Target, a DUF1893 domain-containing protein from Chloroflexota: MYTDMFSAFLASDDTLRIYQDETLIFSSQKDQLLPLLEYITDYGSEQQPVTLFDKIMGNAAALLAIKATCREVYSPLGSELAIKTLEKFGIEYHLTEIVPYIQRPDGKGMCPMEKLSIGKEPEEFYQEIKTRIEANKK

Starting binder, a nanobody (VHH): QLQLVESGGGLVQAGGSLRLSCTASGSSNALGWFRQGPGKEREFVAVIFLMSGNTYYVDSVKGRFTISRDNAKNTLYLQMNSLKSEDTAVYYCAALRFGSQGVRTYWGKGTRVTVSS

The predicted pose of the binder on its target:
């Protein structure tokens, strides 16, 4: 069942899908951490655990997935940094390709969000990212 | 400016073989094949991650399909053996570009494969 859902996700243009059991409750095609932030902000009072499909699972996404009350995650690409965080919080993960850390698009070093996420707790990171996004609006 | 052009589709008898090609211009992190059968949603078939060379397949094609890349020609291949009527679909080449803060998927126009029983 989840293998079929993962295949459908990979075949879609969605960057994030969130399910309660087998029901799709949120999806987005927006880039970066924006879809997860929108979900947490608009749906963060949900008390039932969710299954999260993300096109890239770095440590930043892992911290936000925990904030989103995620039970398990699926992604075609994940980092060892994310795995350490997911394991610390007992989140089941299914990552196709695993890399030491998420790189910048040019391949010249660690992705800024991956770097910013190191050593952070989920709530701490969520508040920091919210603040950065609010500051960039004005 | 990532461009994907598929070729090699056609009509083939069950049990037969077919090789699909996709020329992929531009940079990407992974290249893959997806398919959409009649009345079905598009589904994942196979992917190759370009830095590692690792390949992954949907269970229904394991042992029958092989994804590969010719780096010199910037060409992605899907060798399809032991074809079944269930493999009838439009096959799409796809490129996954992993950004610092997100992922973009780029799609080709597709090439039709029909497996007759």
């Amino acid at each position: 069942m989840y293998t079929d859902m993962f295949s459908a996700f990979l075949a879609s243009d969605d960057t994030l899908r969130i399910y309660q059991d087998e029901t799709l409750i949120f999806s987005s095609q927006k880039d970066q951490l924006l879809p997860l932030l929108e979900y947490i902000t608009d749906y963060g009072s949900e008390q039932q655990p969710v299954t999260l499909f993300d096109k890239i699972m770095g440590n930043a996404a892992a911290l936000l997935a925990i904030k989103a009350t995620c039970r398990e995650v699926y992604s075609p690409l994940g980092s060892e940094l994310a795995i350490k965080t997911l394991e610390k919080f007992g989140i089941e993960y299914h990552l196709t390709e695993i890399v030491p850390y998420i790189q910048r698009p040019d391949g010249k070093g660690m992705c800024p969000m991956e770097k910013l996420s190191i050593g952070k707790e989920p709530e701490e990171f969520y508040q920091e990212i919210k603040t950065r996004i609010e500051a960039n609006k004005k | 400016q990532l461009q994907l052009v598929e070729s090699g589709g056609g009509l083939v008898q069950a049990g037969g073989s077919l090789r699909l090609s996709c020329t992929a211009s531009g940079s990407s992190n992974a290249l893959g094949w997806f398919r959409q059968g009649p009345g079905k949603e598009r589904e994942f078939v196979a992917v190759i991650f370009l830095m590692s060379g690792n390949t992954y397949y949907v269970d229904s094609v394991k042992g029958r399909f092989t994804i590969s890349r010719d780096n010199a020609k910037n060409t992605l291949y899907l060798q399809m053996n032991s074809l079944k009527s269930e493999d009838t679909a439009v096959y799409y080449c796809a490129a996954l570009r992993f950004g610092s803060q997100g992922v973009r998927t780029y799609w080709g126009k597709g090439t039709r494969v029909t497996v007759s029983s």

The site includes a helical patch (target S7, L10 and A11), a hydrophobic patch (target I56 and L77), and the acidic target residues E97, on a strand, and D31, in a loop. The nanobody's framework covers the helix, its CDR2 region meets target E97, and its CDR3 loop reaches the hydrophobic patch and target D31.

All structures and outcomes here are computational predictions, not experimental measurements. Each trial is compared with the reference, the best design so far. Target residues are always marked as such; all others belong to the nanobody, which is numbered sequentially rather than by an antibody scheme.

## Trial 1

Q: What does G99W, in CDR3, do to the starting design?

A: It is strongly disfavored by the calculation. G99 only grazes target I56 and P105, and with tryptophan there the nanobody cannot be placed reliably. The rigid indole may be too large for the space.

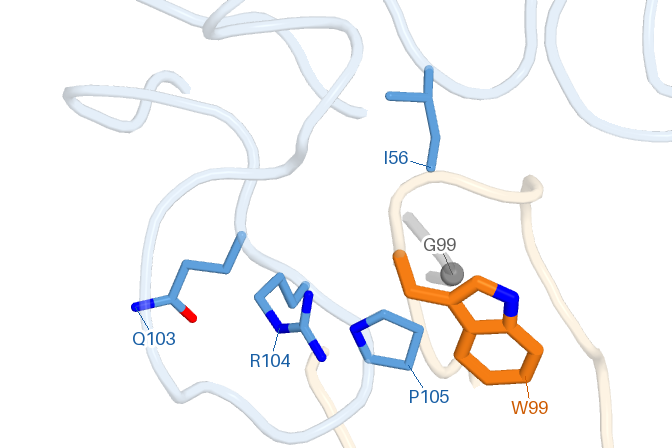
G99W near target I56 and P105, with the old side chain in gray, the new in orange and target residues in blue. Dashes in these pictures mark polar contacts in a single prediction; the text goes by what most predictions agree on, which may be fewer bonds.

## Trial 2

Q: How does S100F+V103T+R104H fare?

A: Predicted binding is weaker. F100 exchanges serine's contact with target P105 for one with target P112 and a backbone hydrogen bond to target Q32. T103 loses valine's packing against target K55 and I56, and H104 loses arginine's salt bridge to target D31. These losses plausibly outweigh the gains.

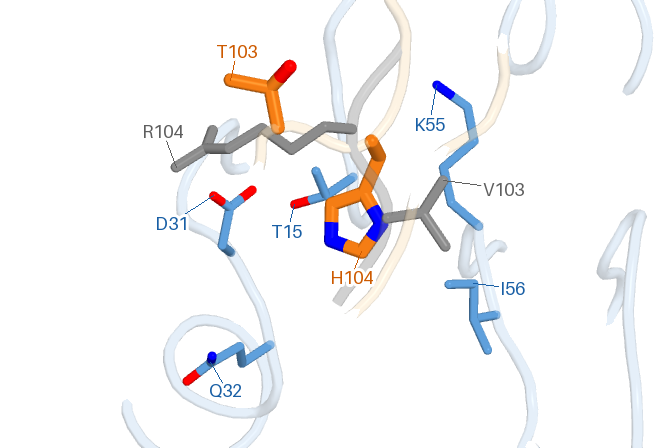
V103T+R104H near target D31, K55 and I56, with the old binder laid onto the new pose.

## Trial 3

Q: What is the effect of R104Y?

A: It is predicted to be highly deleterious. R104 pairs with target D31, whereas the variant has no dependable binding geometry. Tyrosine cannot replace the positive charge, which may explain the drop.

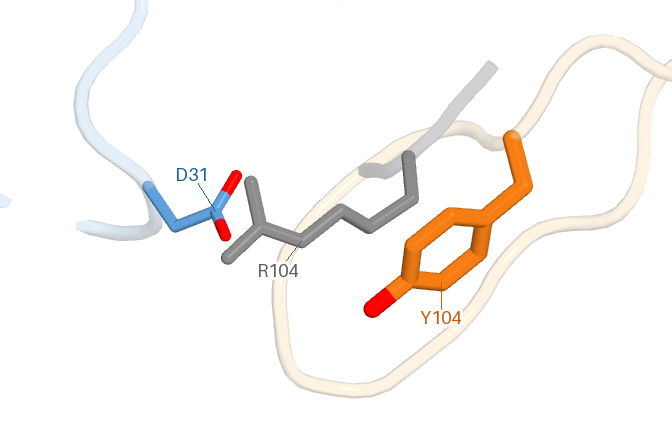
R104Y beside target D31.

## Trial 4

Q: What happens with F49Y+Y56R, around CDR2?

A: Predicted binding is much weaker. In the reference, F49 rests against target E97, while Y56 hydrogen-bonds to that residue and to the backbone of target T96. The variant's placement is uncertain, and neither substitution can be blamed alone.

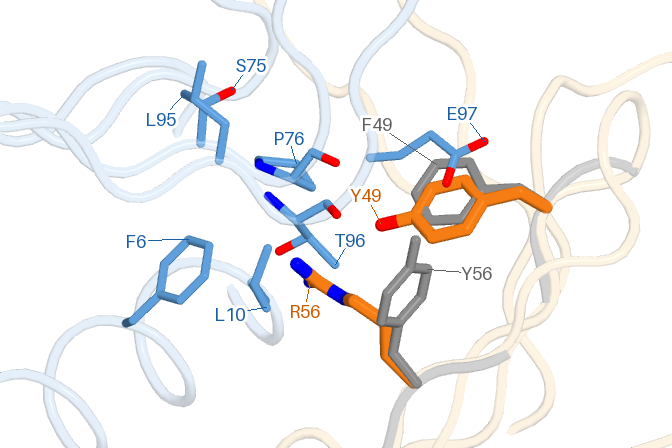
F49Y+Y56R near target T96 and E97, with the variant laid onto the earlier design's pose.

## Trial 5

Q: How does N54Y compare with the reference?

A: The calculation strongly disfavors it. N54 hydrogen-bonds to target E97, and no credible complex emerges with tyrosine. A long aromatic side chain probably cannot put its donor where the compact amide does.

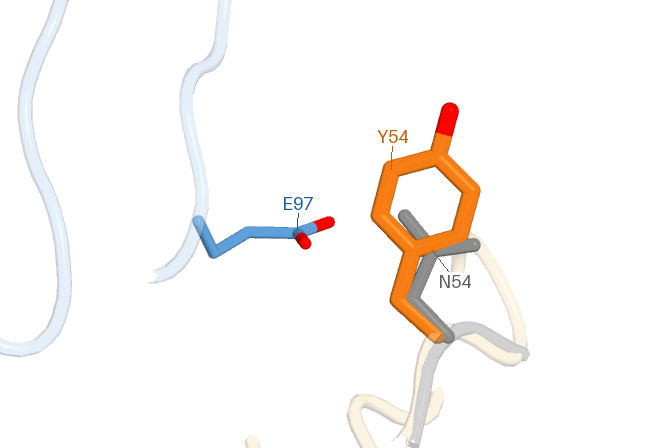
N54Y beside target E97, with the variant laid onto the earlier design's pose.

## Trial 6

Q: What follows from S52N+F98Y+G99Y?

A: The set is predicted to be highly deleterious. It alters a hydrogen-bond partner of target E97 (S52), a ring lying on target I56 and L77 (F98), and the adjacent glycine. The new contacts are uncertain, though an aromatic at 99 recalls trial 1.

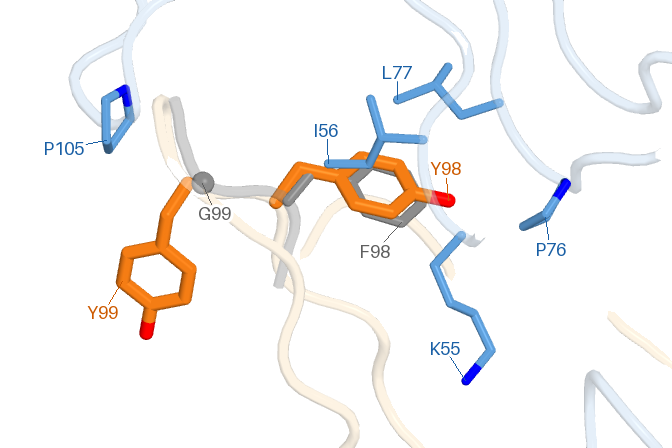
F98Y+G99Y near target I56, L77 and P105.

## Trial 7

Q: What does G99W+R104Y give?

A: Predicted binding is far weaker, as with each substitution alone. The model finds no convincing arrangement, so nothing suggests that added bulk near target P105 makes up for removing the salt bridge to target D31.

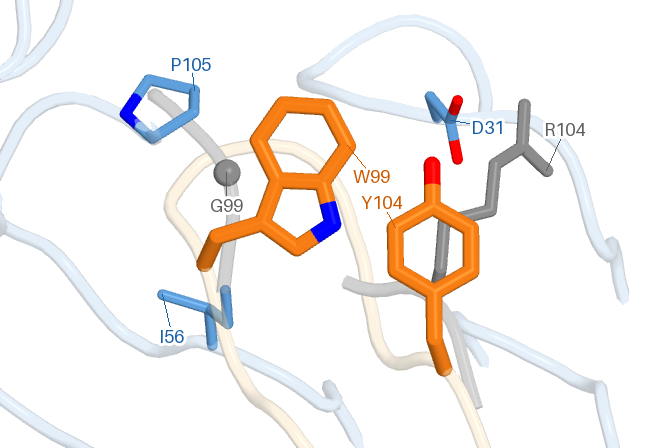
G99W+R104Y with target D31, I56 and P105.

## Trial 8

Q: What is the effect of G102K+T105N?

A: The pair is strongly favored by the calculation and becomes the reference. G102 and T105 hardly reach the target. K102 now lies against target D31, and N105 hydrogen-bonds to the backbone of target L10 and S12. Elsewhere, F98 gains contact with target P76, while W107 loses its hydrogen bond to target D13.

Lysine suits an acidic neighbor, and an amide suits exposed backbone at the end of a helix. Both may contribute, but neither is tested alone.

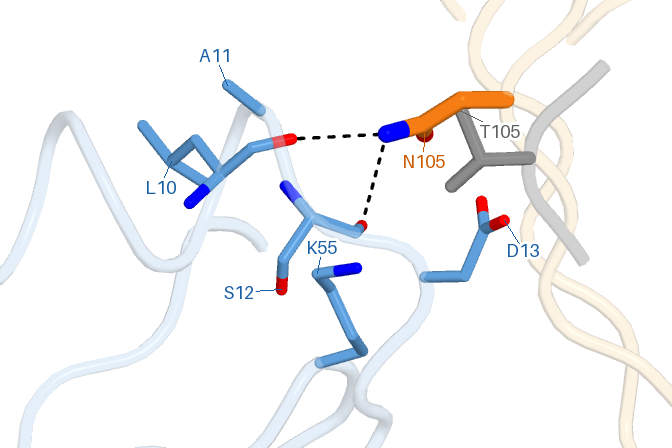
T105N near target L10, A11, S12 and D13.

## Trial 9

Q: How does F49Y+S52N+Y56V fare?

A: It is predicted to be very deleterious. The original residues all touch target E97, and the variant cannot be positioned with confidence. Valine lacks the reach and hydroxyl of Y56, which is one possible cause.

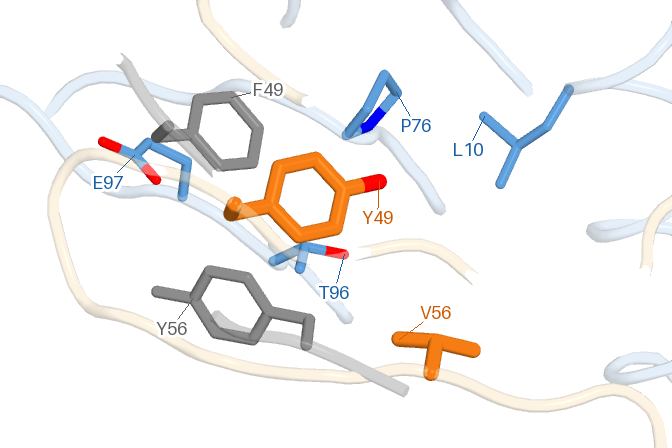
F49Y+Y56V near target T96 and E97.

## Trial 10

Q: What does N54T do?

A: Predicted binding is much weaker. T54 touches target T96 instead of hydrogen-bonding to target E97. The nanobody shifts, gaining contacts through F49 and M51 but losing some that F34, R42 and F44 make with the target helix. Taken with N54Y, this suggests that the position needs asparagine's particular geometry.

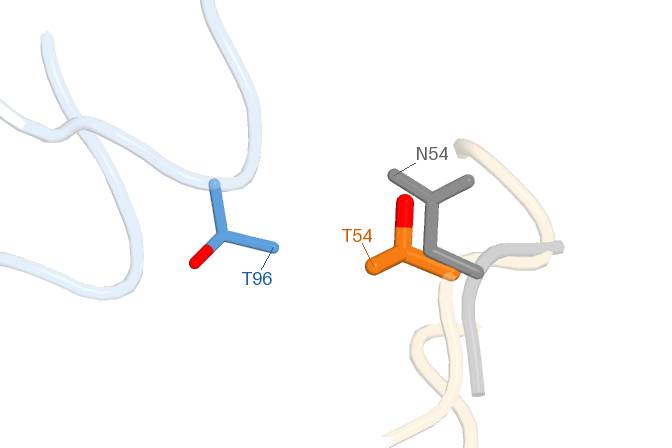
N54T beside target T96, with the old binder laid onto the new pose.

## Trial 11

Q: What happens with S52R?

A: It is disfavored by the calculation. Serine's hydrogen bond to target E97 gives way to one from arginine to the backbone of target I98, and F98 loses touch with target P76. Despite its complementary charge, arginine seems to overshoot the carboxylate.

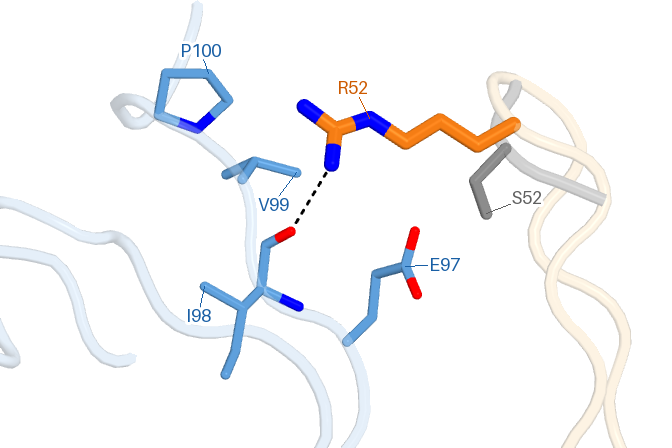
S52R near target E97 and I98.

## Trial 12

Q: How does F98Y+V103T compare with the reference?

A: Predicted binding is far weaker. Y98 keeps target I56 but loses target P76 and L77. T103 trades packing on target K55 and I56 for a backbone hydrogen bond to target D31. Each substitution brings a hydroxyl to a largely nonpolar surface, where shedding water is probably costly.

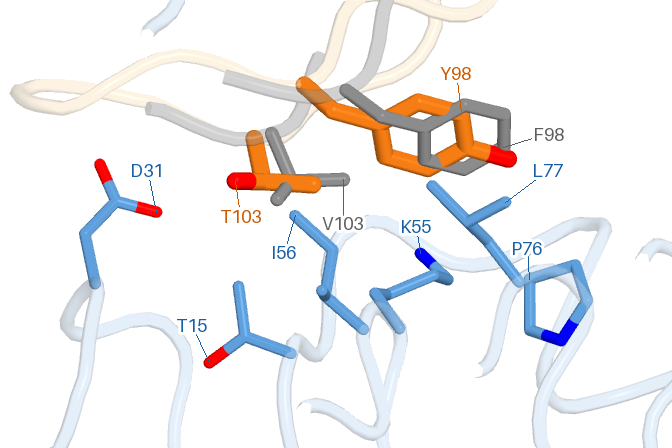
F98Y+V103T among target D31, K55, I56, P76 and L77.

## Trial 13

Q: What follows from F49R+S52F+S100W?

A: The calculation heavily disfavors it. In the reference, F49 and S52 engage target E97, and S100 meets target Q32 and P105. The variant yields no trustworthy structure, so the cause is unclear, although phenylalanine cannot supply the side-chain hydrogen bond of S52.

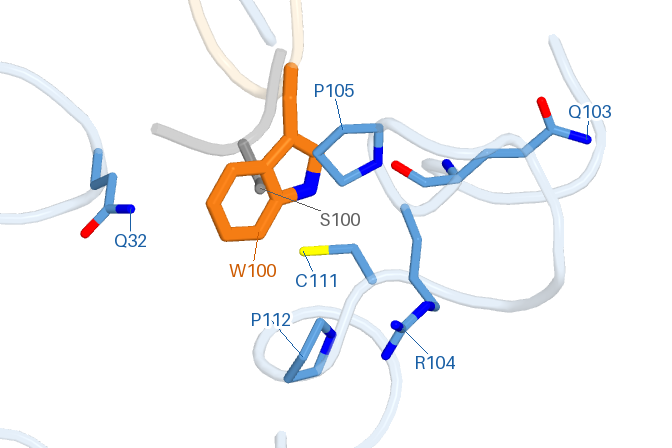
S100W near target Q32, P105, C111 and P112.

## Trial 14

Q: What is the effect of F98W?

A: It is predicted to be roughly neutral, and the reference keeps F98. Tryptophan still covers target I56 and L77, though no longer target P76. A larger ring appears tolerable when it preserves most of the hydrophobic packing.

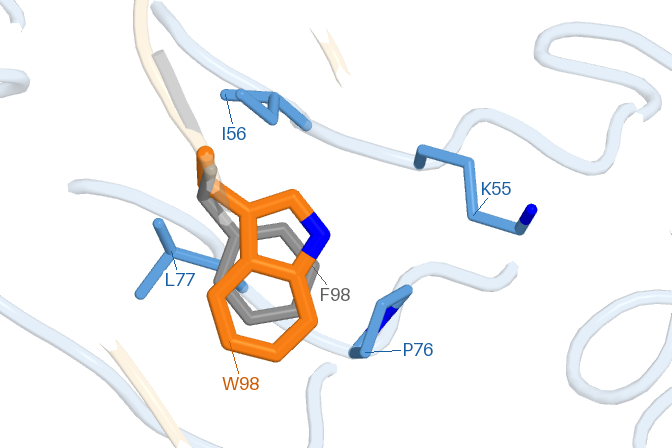
F98W with target I56, P76 and L77.

## Trial 15

Q: What does F98L+Q101L give?

A: Predicted binding is weaker. L98 holds target I56 and L77 but not target P76. L101 leans on target Q32, which glutamine only brushes, and S100 parts from target P105. Since F98W gives up target P76 without evident cost, that loss alone is an unlikely explanation.

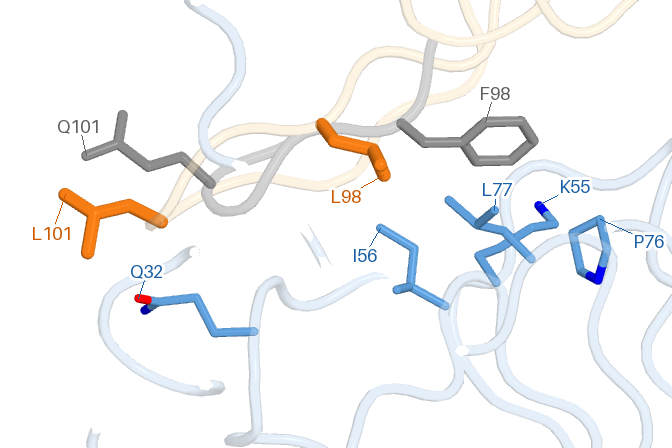
F98L+Q101L near target Q32, I56, P76 and L77.

## Trial 16

Q: How does F98S fare?

A: It is predicted to be deleterious. Serine leaves target I56, P76 and L77 and hydrogen-bonds to the backbone of target Q103. The nanobody moves, bringing S27 and N29 into contact but pulling F44 off target S7 and L10. A hydrophobic residue at 98 probably helps hold the overall orientation.

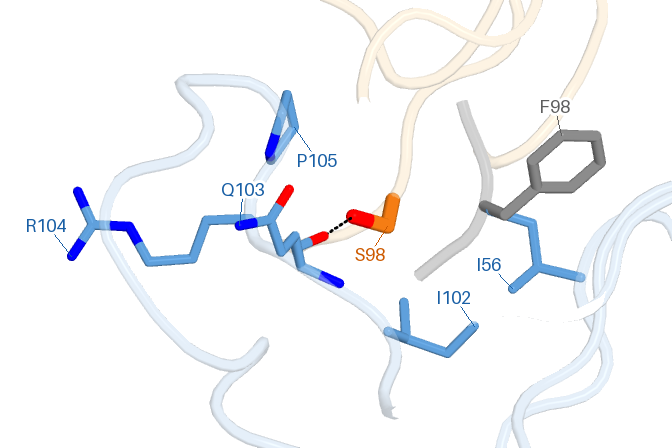
F98S near target I56 and Q103, with the old binder laid onto the new pose.

## Trial 17

Q: What happens with G99L?

A: Predicted binding is stronger, and this variant becomes the reference. Where glycine offers almost no contact, leucine reaches target L77. F44 also gains target Y2 and N105 adds a backbone hydrogen bond to target D13, while S100 loses target P105. Smaller and more flexible than tryptophan, leucine may fit where the indole cannot, though trial 1 uses a different reference.

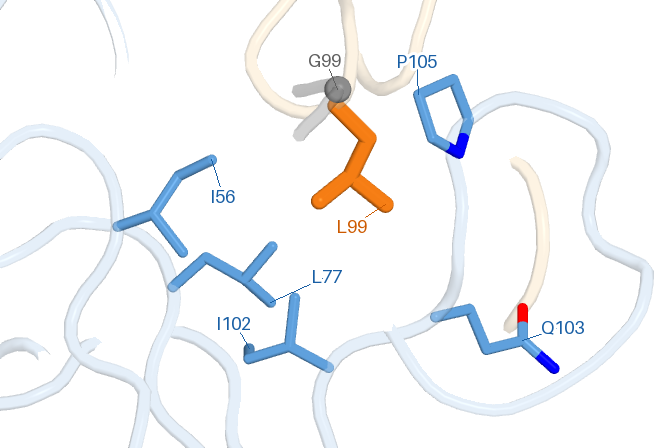
G99L near target I56, L77 and P105.

## Trial 18

Q: What does F98L+S100A+Q101V do?

A: The set is predicted to be beneficial and is carried forward. F98 in the reference touches target K55, I56 and P76, whereas L98 covers target I56, P76 and L77. A100 meets target C111 and V101 meets target P105, both replacing polar residues that make little contact. V103 gains packing on target I56, while L99 loses target L77 and N105 its bond to target D13.

The gain may come from nonpolar contact spread along the loop. F98L also appears in the disfavored pair of trial 15, so its neighbors seem to matter.

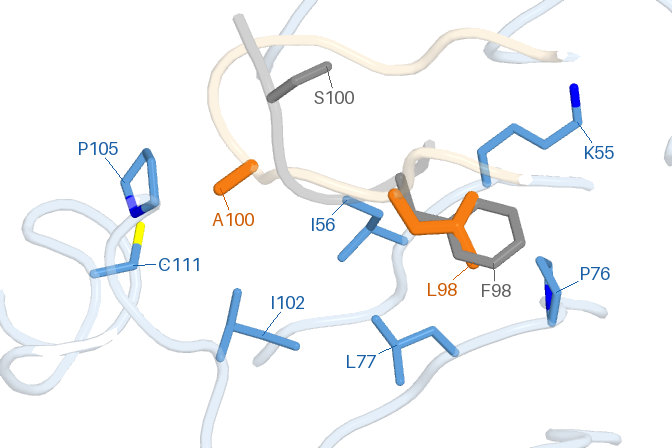
F98L+S100A among target I56, P76, L77, P105 and C111.

## The best design and its interface

The best design carries F98L+G99L+S100A+Q101V+G102K+T105N, from trials 8, 17 and 18. Its predicted binding is far stronger than that of the starting design, and its interface is modelled with confidence.

Its sequence: QLQLVESGGGLVQAGGSLRLSCTASGSSNALGWFRQGPGKEREFVAVIFLMSGNTYYVDSVKGRFTISRDNAKNTLYLQMNSLKSEDTAVYYCAALRLLAVKVRNYWGKGTRVTVSS

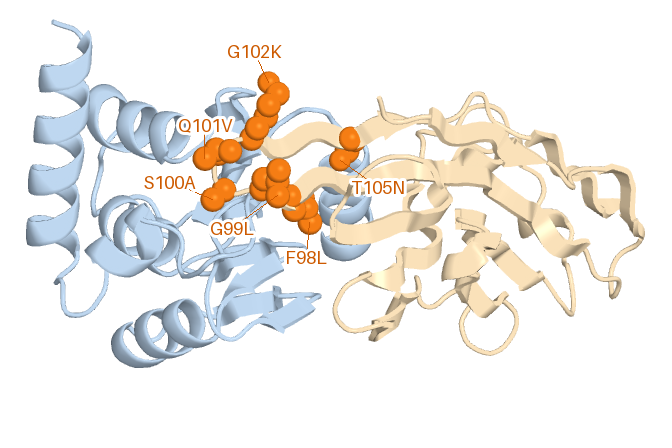
The whole final complex, with the target in pale blue, the binder in pale orange and side chains that differ from the start as orange spheres.

At the target helix, the predictions favor an amide at 105 that bonds to the backbone of target L10 and S12. F34, R42, F44 and W107 cover the same helix, though no trial varies them. Around target T96 and E97, they favor keeping the short hydrogen-bond donors S52 and N54 between the aromatics F49 and Y56.

In CDR3, the predictions favor nonpolar side chains: phenylalanine, tryptophan or, with suitable neighbors, leucine at 98 over target I56 and L77, then leucine at 99, small hydrophobics at 100 and 101, and valine at 103. Near target D31 they favor positive charge, with K102 (tested only alongside N105) and R104, although the latter's salt bridge is not among the final contacts.

They disfavor aromatics at 99, tyrosine at 104, serine at 98, paired hydroxyls at 98 and 103, and replacing the short donors to target E97, even with a longer side chain of complementary charge.